Fitting a nanobody to bacterial arsenate reductase

A surface that mixes nonpolar side chains with acids and bases poses a double problem. A binder has to cover the hydrocarbon closely enough to exclude water, while leaving each charged group either solvated or suitably paired. The site considered here, on the bacterial enzyme arsenate reductase, presented such a mixture.

Target sequence: MGLKIYHNPRCSKSRQALVILTEAGVDFDIVEYLKTGLSIGELEDLATKIGGDVRAMMRAGEGIYKELQLENESDDTALIKAMAENPILLERPLVSDGKMALVCRPPELAERFFD

Starting nanobody sequence: QVQLVESGGGLVQAGGSLRLSCAVSGRAFSRYLMGWFRQAPGKEREFVAGISGSGGNTYVADSAKGRFTISRDNAKNSVYLQMDSLKPEDTALYYCAAGPGRGGGGYLDEDYVLYWGQGTQVTVSS

Folding the sequences together gives this model.
Amino acid sequence: MGLKIYHNPRCSKSRQALVILTEAGVDFDIVEYLKTGLSIGELEDLATKIGGDVRAMMRAGEGIYKELQLENESDDTALIKAMAENPILLERPLVSDGKMALVCRPPELAERFFD
Amino acid sequence: QVQLVESGGGLVQAGGSLRLSCAVSGRAFSRYLMGWFRQAPGKEREFVAGISGSGGNTYVADSAKGRFTISRDNAKNSVYLQMDSLKPEDTALYYCAAGPGRGGGGYLDEDYVLYWGQGTQVTVSS
């Protein structure tokens, strides 16, 4: 799987990560997940690549996170379903390739994908 | 930070020509896909032309095809839009834009623009 950035154009850190990838001259795809949504399978793949901790790729500060009481949810499948139904829950920028995924906060973590 | 400064706009009669320039400061200019957008009064901003980082691939919107040519000089960190056979419909504020160089094409999606210039006015009189 090629290099991808899960991007929100309105997020400054997401734009900063995109600048980093652009200036590196590497091939990558931009995923505007807020427009396209995220399938259950894609989210499960990301969870595996980030090291198995679904919460590591979630935005706990979103109102919908509190509304759905996700801090109390112990079932990763339920967390993934919530993210598929509410794409804003994905923490951005997230960069992935065929082997790993990383929430790039700070954006410079994107550099790990192209040494 | 990348900064974009447009110049070369002005008033021109229909059928005339203008050349817009965009001076780009900052690092890694050749890595950016560069493009021009325009916004006429009361209309949404629209893509006009784009050019890959190497300069090898260009894309020109249908409304400007055959009349406008985009080019770049990576040694001078500059992008140009040669506008020939101008029509009153070309009247707009023209923006230089920089974005990621995806797929080697010249098209720049407005949602992916990373840096905008402040714009230069082109007015085409009948």

Residues were numbered sequentially along each chain, without an antibody numbering scheme. All structures and binding outcomes were computed estimates, and none was measured.

In the starting model, the nanobody's CDR1 loop gathered around target T22, E23 and G25. Its CDR3 loop reached from target helix residues R15, L18 and V19 to strand residue I30, and on to E32 and K35. Each step tested a replacement in the reference, meaning the best design so far, which was initially the starting nanobody.

Step 1. The replacement L114R, in CDR3, ranked far worse than the reference. The leucine had rested against target R15, L18 and V19, whereas the arginine variant could not be placed reliably on the target. A long, positively charged side chain was probably ill suited to this largely nonpolar patch.

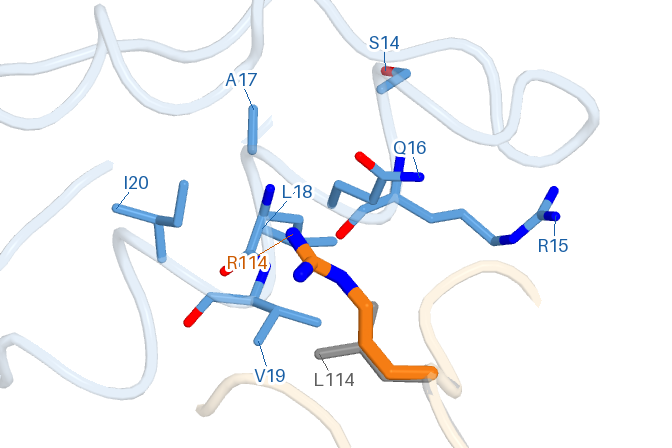
L114R laid onto the reference pose near target R15, L18 and V19, with the old side chain gray, the new one orange and target residues blue. Each close-up shows one of several predicted models, with close polar atoms joined by dashes; the text goes by what most predictions agree on, which may be fewer bonds.

Step 2. L114P underperformed the reference in silico by a wide margin. No dependable binding arrangement emerged. Although proline is nonpolar, its ring folds back onto the backbone and restricts it, so it may have lacked both leucine's reach toward the target helix and the conformation needed there.

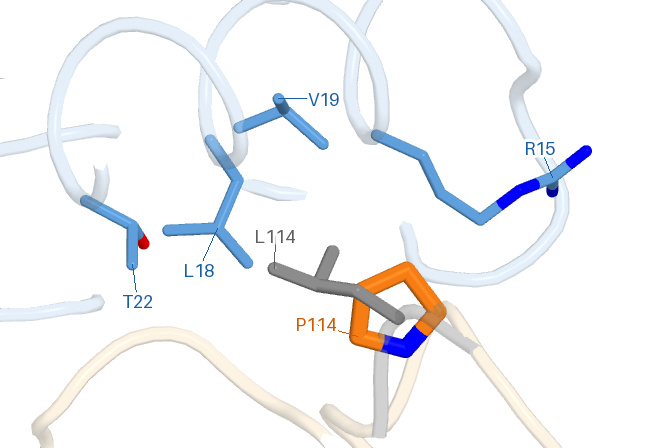
L114P superimposed on the reference pose, beside target R15, L18, V19 and T22.

Step 3. With L114T, the design ranked far worse. Leucine's packing against the target helix gave way to an uncertain placement of the nanobody. Threonine is shorter, branches close to the backbone and carries a hydroxyl group, which plausibly made it a poor cover for target L18 and V19.

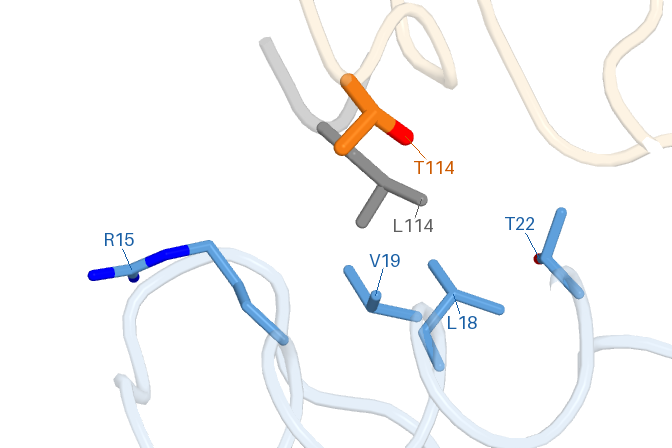
L114T with target R15, L18, V19 and T22.

Step 4. In CDR1, Y32E ranked far below the reference. The tyrosine had lain against target T22 and E23 and formed a hydrogen bond to E23, but the variant gave no trustworthy model of the complex. Glutamate removed both the ring and its hydroxyl donor, and may also have been repelled by the target's carboxylate.

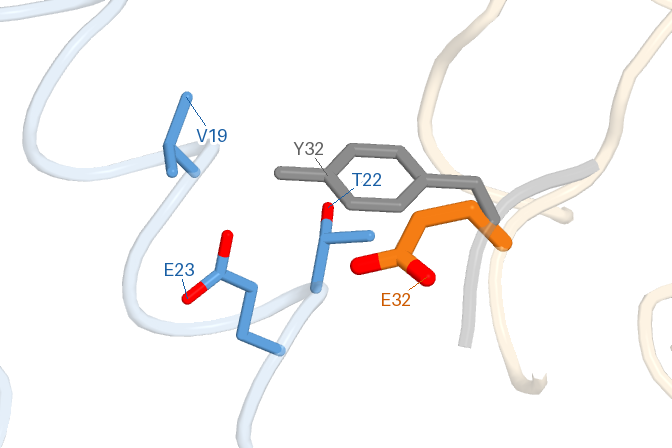
Y32E laid onto the reference pose, near target V19, T22 and E23.

Step 5. R31K, also in CDR1, ranked worse than the reference. Arginine had formed a hydrogen bond to the backbone of target E23 and packed against E23 and G25. With lysine, the nanobody's position was uncertain. Since both residues are positive, the result suggested that shape or hydrogen-bonding geometry mattered more here than charge alone.

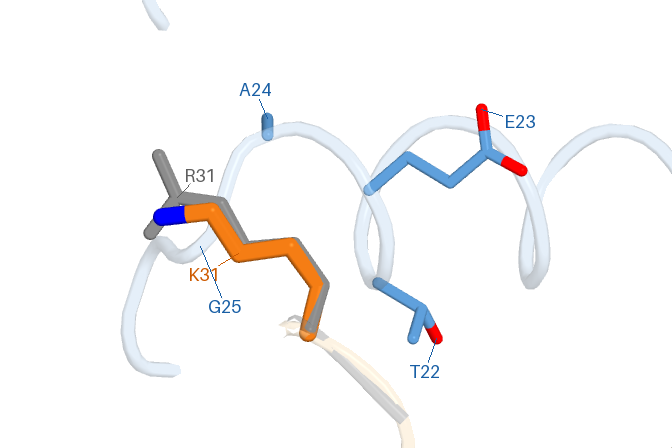
R31K beside target T22, E23, A24 and G25.

Step 6. The CDR3 replacement Y112D greatly underperformed in silico. Tyrosine had covered target I30 and E32, while the aspartate variant had no well-defined place on the target. A small, charged side chain offered little to the hydrocarbon of I30, and bringing another acid toward E32 probably added to the cost.

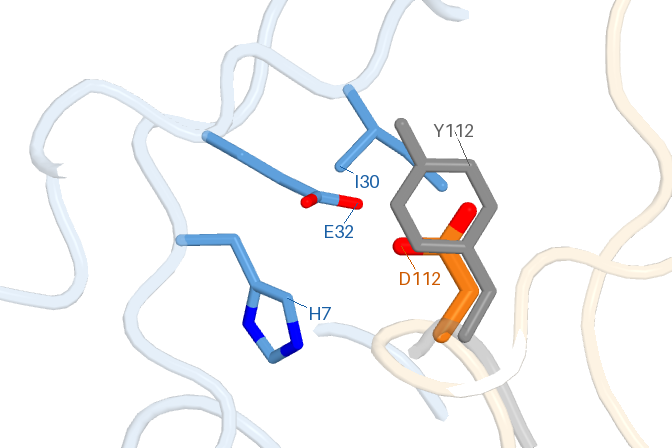
Y112D with target H7, I30 and E32.

Step 7. L114E ranked far worse than the reference. Glutamate might in principle have paired with target R15, but no reliable complex was predicted to support that idea. Leucine had also touched target L18 and V19, and a possible charge pair seemed a poor exchange for that nonpolar packing.

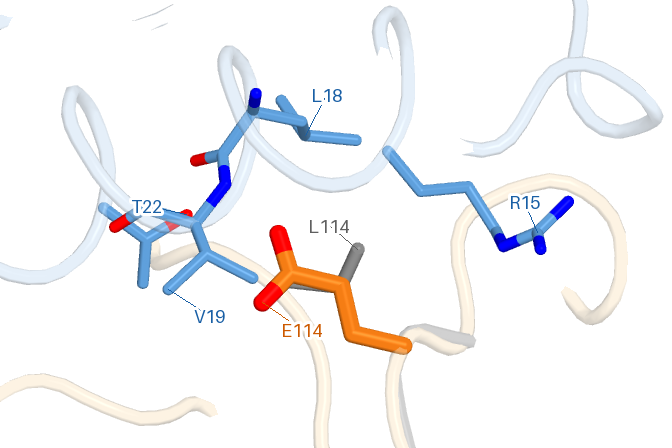
L114E overlaid on the reference pose, with target R15, L18, V19 and T22.

Step 8. The design carrying R27N, in CDR1, underperformed the reference in silico. Arginine had packed against target E23 and formed a salt bridge with it, whereas the variant's contacts could not be assigned with confidence. Asparagine is neutral and much shorter, so loss of that charge pair was a likely cause.

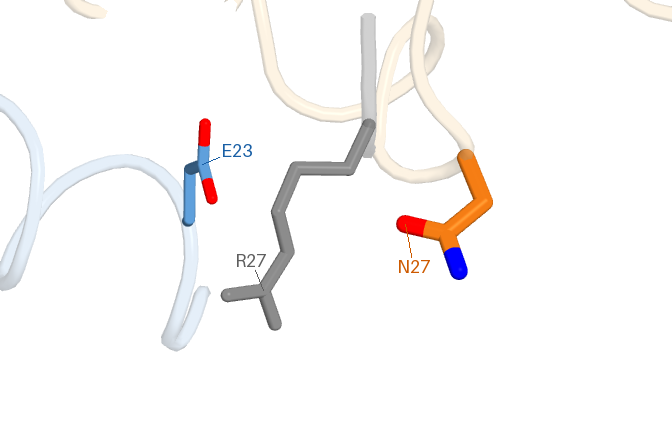
R27N and target E23.

Step 9. L114K fell far below the reference in the ranking. Lysine has a run of methylene groups but ends in a charge, and the variant yielded no convincing complex. Together with the earlier replacements here, this suggested that target R15, L18 and V19 favored both the shape and the nonpolar character of leucine.

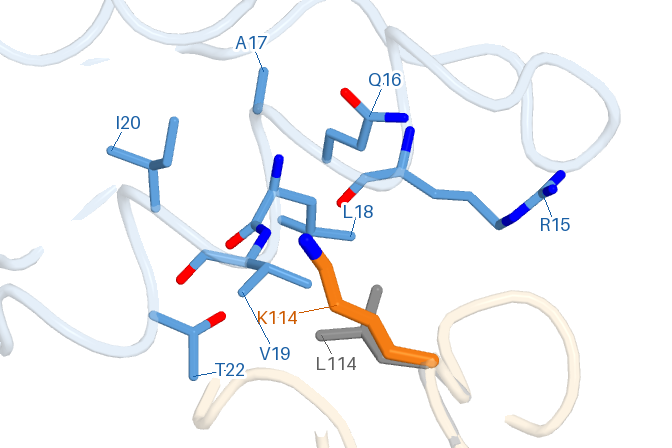
L114K laid onto the reference pose, near target R15, L18, V19 and T22.

Step 10. Y32L ranked far worse. Tyrosine's contacts with target T22 and E23 had no clear counterpart, because the variant could not be positioned reliably. Leucine introduced no charge, so repulsion could not explain every loss at this position. The flat ring, its hydrogen bond to E23, or both appeared to matter.

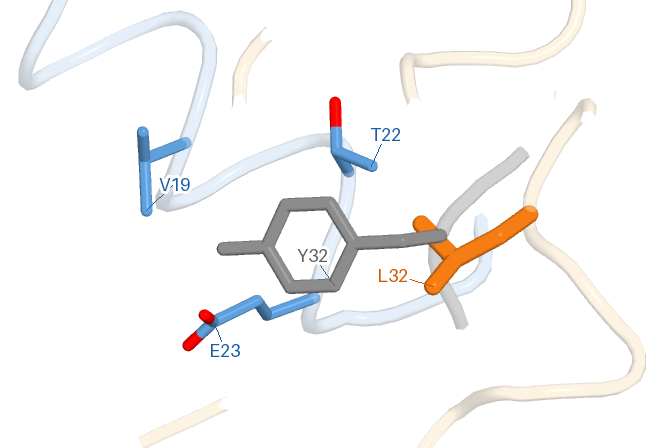
Y32L beside target V19, T22 and E23.

Step 11. G99D, in CDR3, underperformed heavily in silico. Glycine had only grazed target T22, and the variant's placement was uncertain, so direct contacts did not explain the size of the loss. The loop may have needed glycine's backbone freedom or lacked room for a charged side chain. The starting nanobody remained the reference.

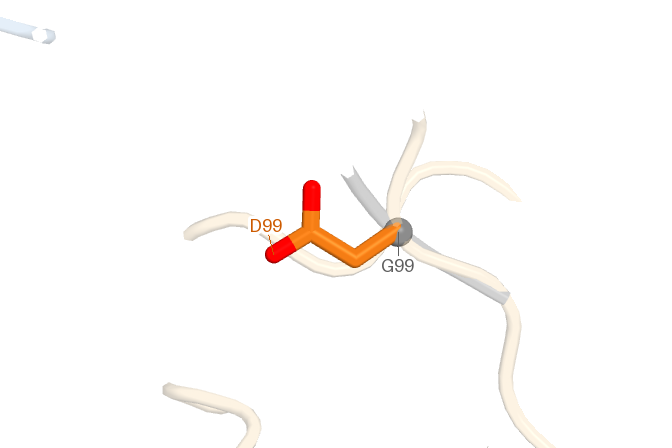
G99D laid onto the reference pose, with no target residue near enough to be drawn.

Step 12. D111S, in CDR3, ranked far better and became the reference. Aspartate had formed a salt bridge with target K35, but had also sat close to the like charge of target E32. Serine made only glancing contact with target P9, E32 and K35. Relief of the repulsion apparently outweighed the lost salt bridge, which illustrated why a charge pair has to be judged together with its neighbors.

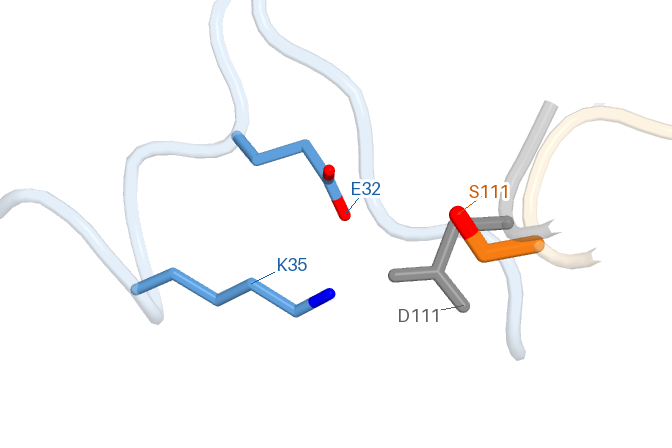
D111S with target E32 and K35.

Step 13. R31H ranked about level with the new reference and was not carried forward. Histidine kept arginine's hydrogen bond to the backbone of target E23 and its packing against E23 and G25, although binder L114 lost its packing against target R15. Histidine and arginine both have flat, nitrogen-containing groups that can donate hydrogen bonds, which may explain why histidine served where lysine had not.

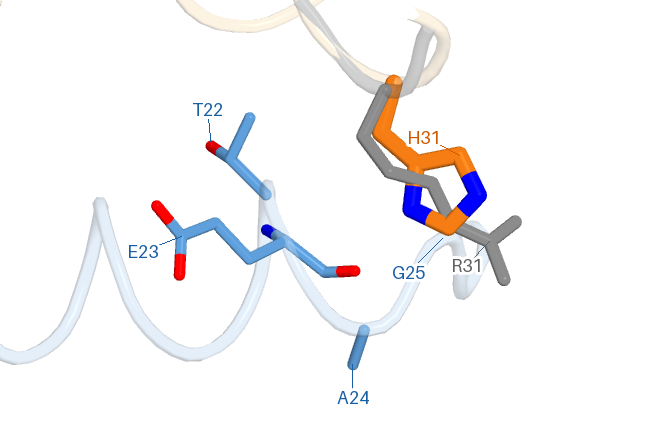
R31H near target T22, E23, A24 and G25.

Step 14. Y112L outperformed the reference in silico and was carried forward alongside D111S. In the reference containing S111, tyrosine had packed against target H7, I30 and E32 and formed a hydrogen bond to E32. Leucine retained only the packing against I30 and E32, so the contacts alone did not explain the gain. Set beside the aspartate result, it suggested that the position needed nonpolar bulk, which leucine perhaps supplied with an easier fit.

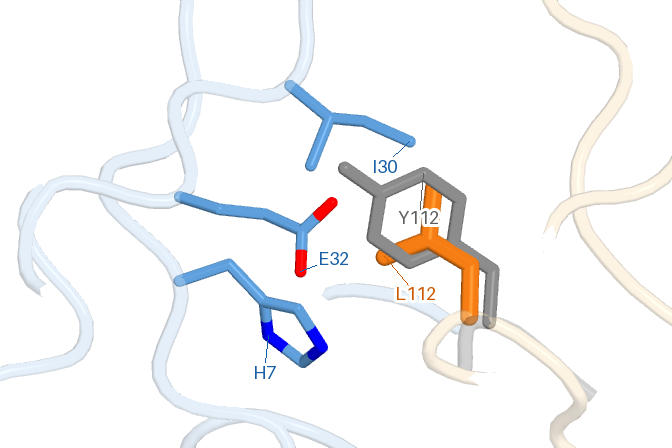
Y112L beside target H7, I30 and E32.

Step 15. The CDR3 replacement P100W ranked far worse than the updated reference. Proline had sat against target L18 and I30. Tryptophan kept those contacts and reached target T22 and F28 as well, but binder L112 no longer packed against target E32. The large ring may have won its additional contacts by disturbing the rest of the loop.

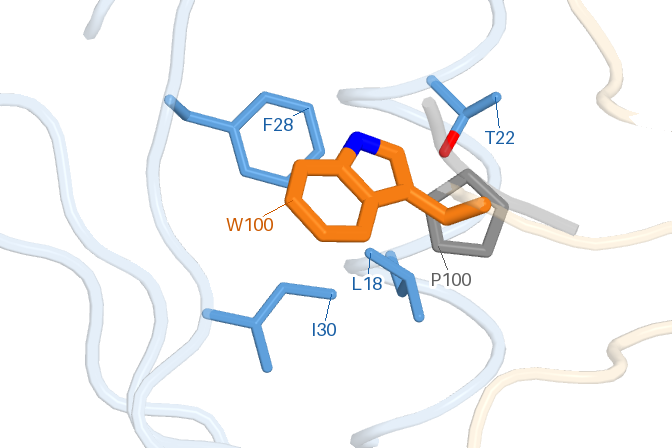
P100W with target L18, T22, F28 and I30.

Step 16. P100I underperformed the reference in silico by a large margin. Like tryptophan, isoleucine added target T22 and F28 to proline's contacts, and binder L112 again lost its packing against target E32. Because a much smaller side chain produced the same pattern, bulk alone seemed an insufficient explanation. Proline's constrained backbone probably helped to set the shape of CDR3.

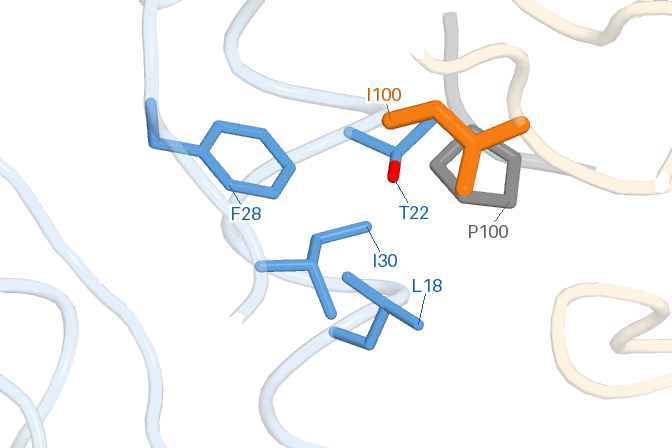
P100I among target L18, T22, F28 and I30.

Step 17. With Y32R, the design ranked far below the reference. Arginine offered a charge complementary to target E23, yet no credible complex took the place of the one in which tyrosine met T22 and E23. Acidic, aliphatic and basic replacements had all ranked far worse, suggesting that this position favored an aromatic ring together with a well-placed hydroxyl.

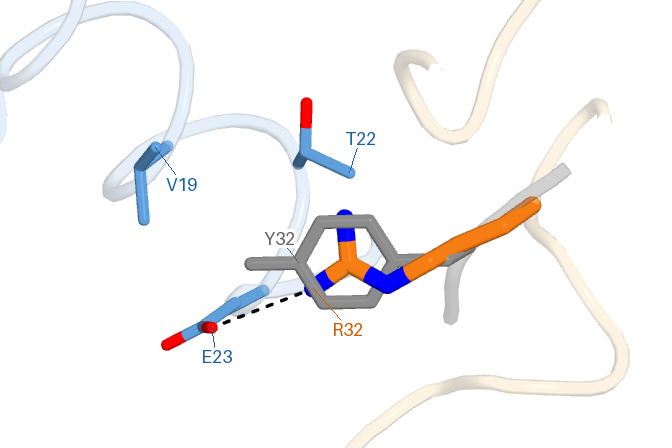
Y32R near target V19, T22 and E23.

The best design overall was the reference established in step 14, which carried D111S and Y112L. It ranked far better than the starting nanobody, and its interface was predicted with confidence.

Final nanobody sequence: QVQLVESGGGLVQAGGSLRLSCAVSGRAFSRYLMGWFRQAPGKEREFVAGISGSGGNTYVADSAKGRFTISRDNAKNSVYLQMDSLKPEDTALYYCAAGPGRGGGGYLDESLVLYWGQGTQVTVSS

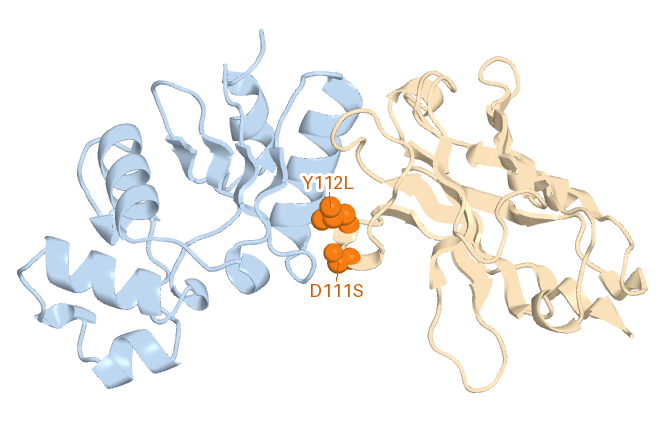
The whole final complex, with the target pale blue, the binder pale orange and the side chains introduced by D111S and Y112L as orange spheres.

In the final model, binder S111 formed hydrogen bonds to target E32 and K35, which it had only brushed when first introduced. Binder R102 packed against target I30 and formed a hydrogen bond to its backbone, while binder A28 and Y115 rested against target E23 and V19, respectively. Binder D109 lay near the like charge of target E32. Positions 28, 102, 109 and 115 were never varied, so their importance remained untested.

Around target T22 and E23, the predictions favored a binder with arginine at 27 for the salt bridge, a flat hydrogen-bond donor such as arginine or histidine at 31, and tyrosine at 32. Over the nonpolar surface of target L18, V19 and I30, they favored leucine at binder positions 112 and 114, with glycine at 99 and proline at 100 probably preserving the loop's shape. Beside target E32 and K35, they preferred a small, neutral, polar side chain at binder position 111. They disfavored acids at binder positions 111 and 112, charged or shorter side chains at 114, and larger residues at 100 that gained local contacts while packing was lost elsewhere.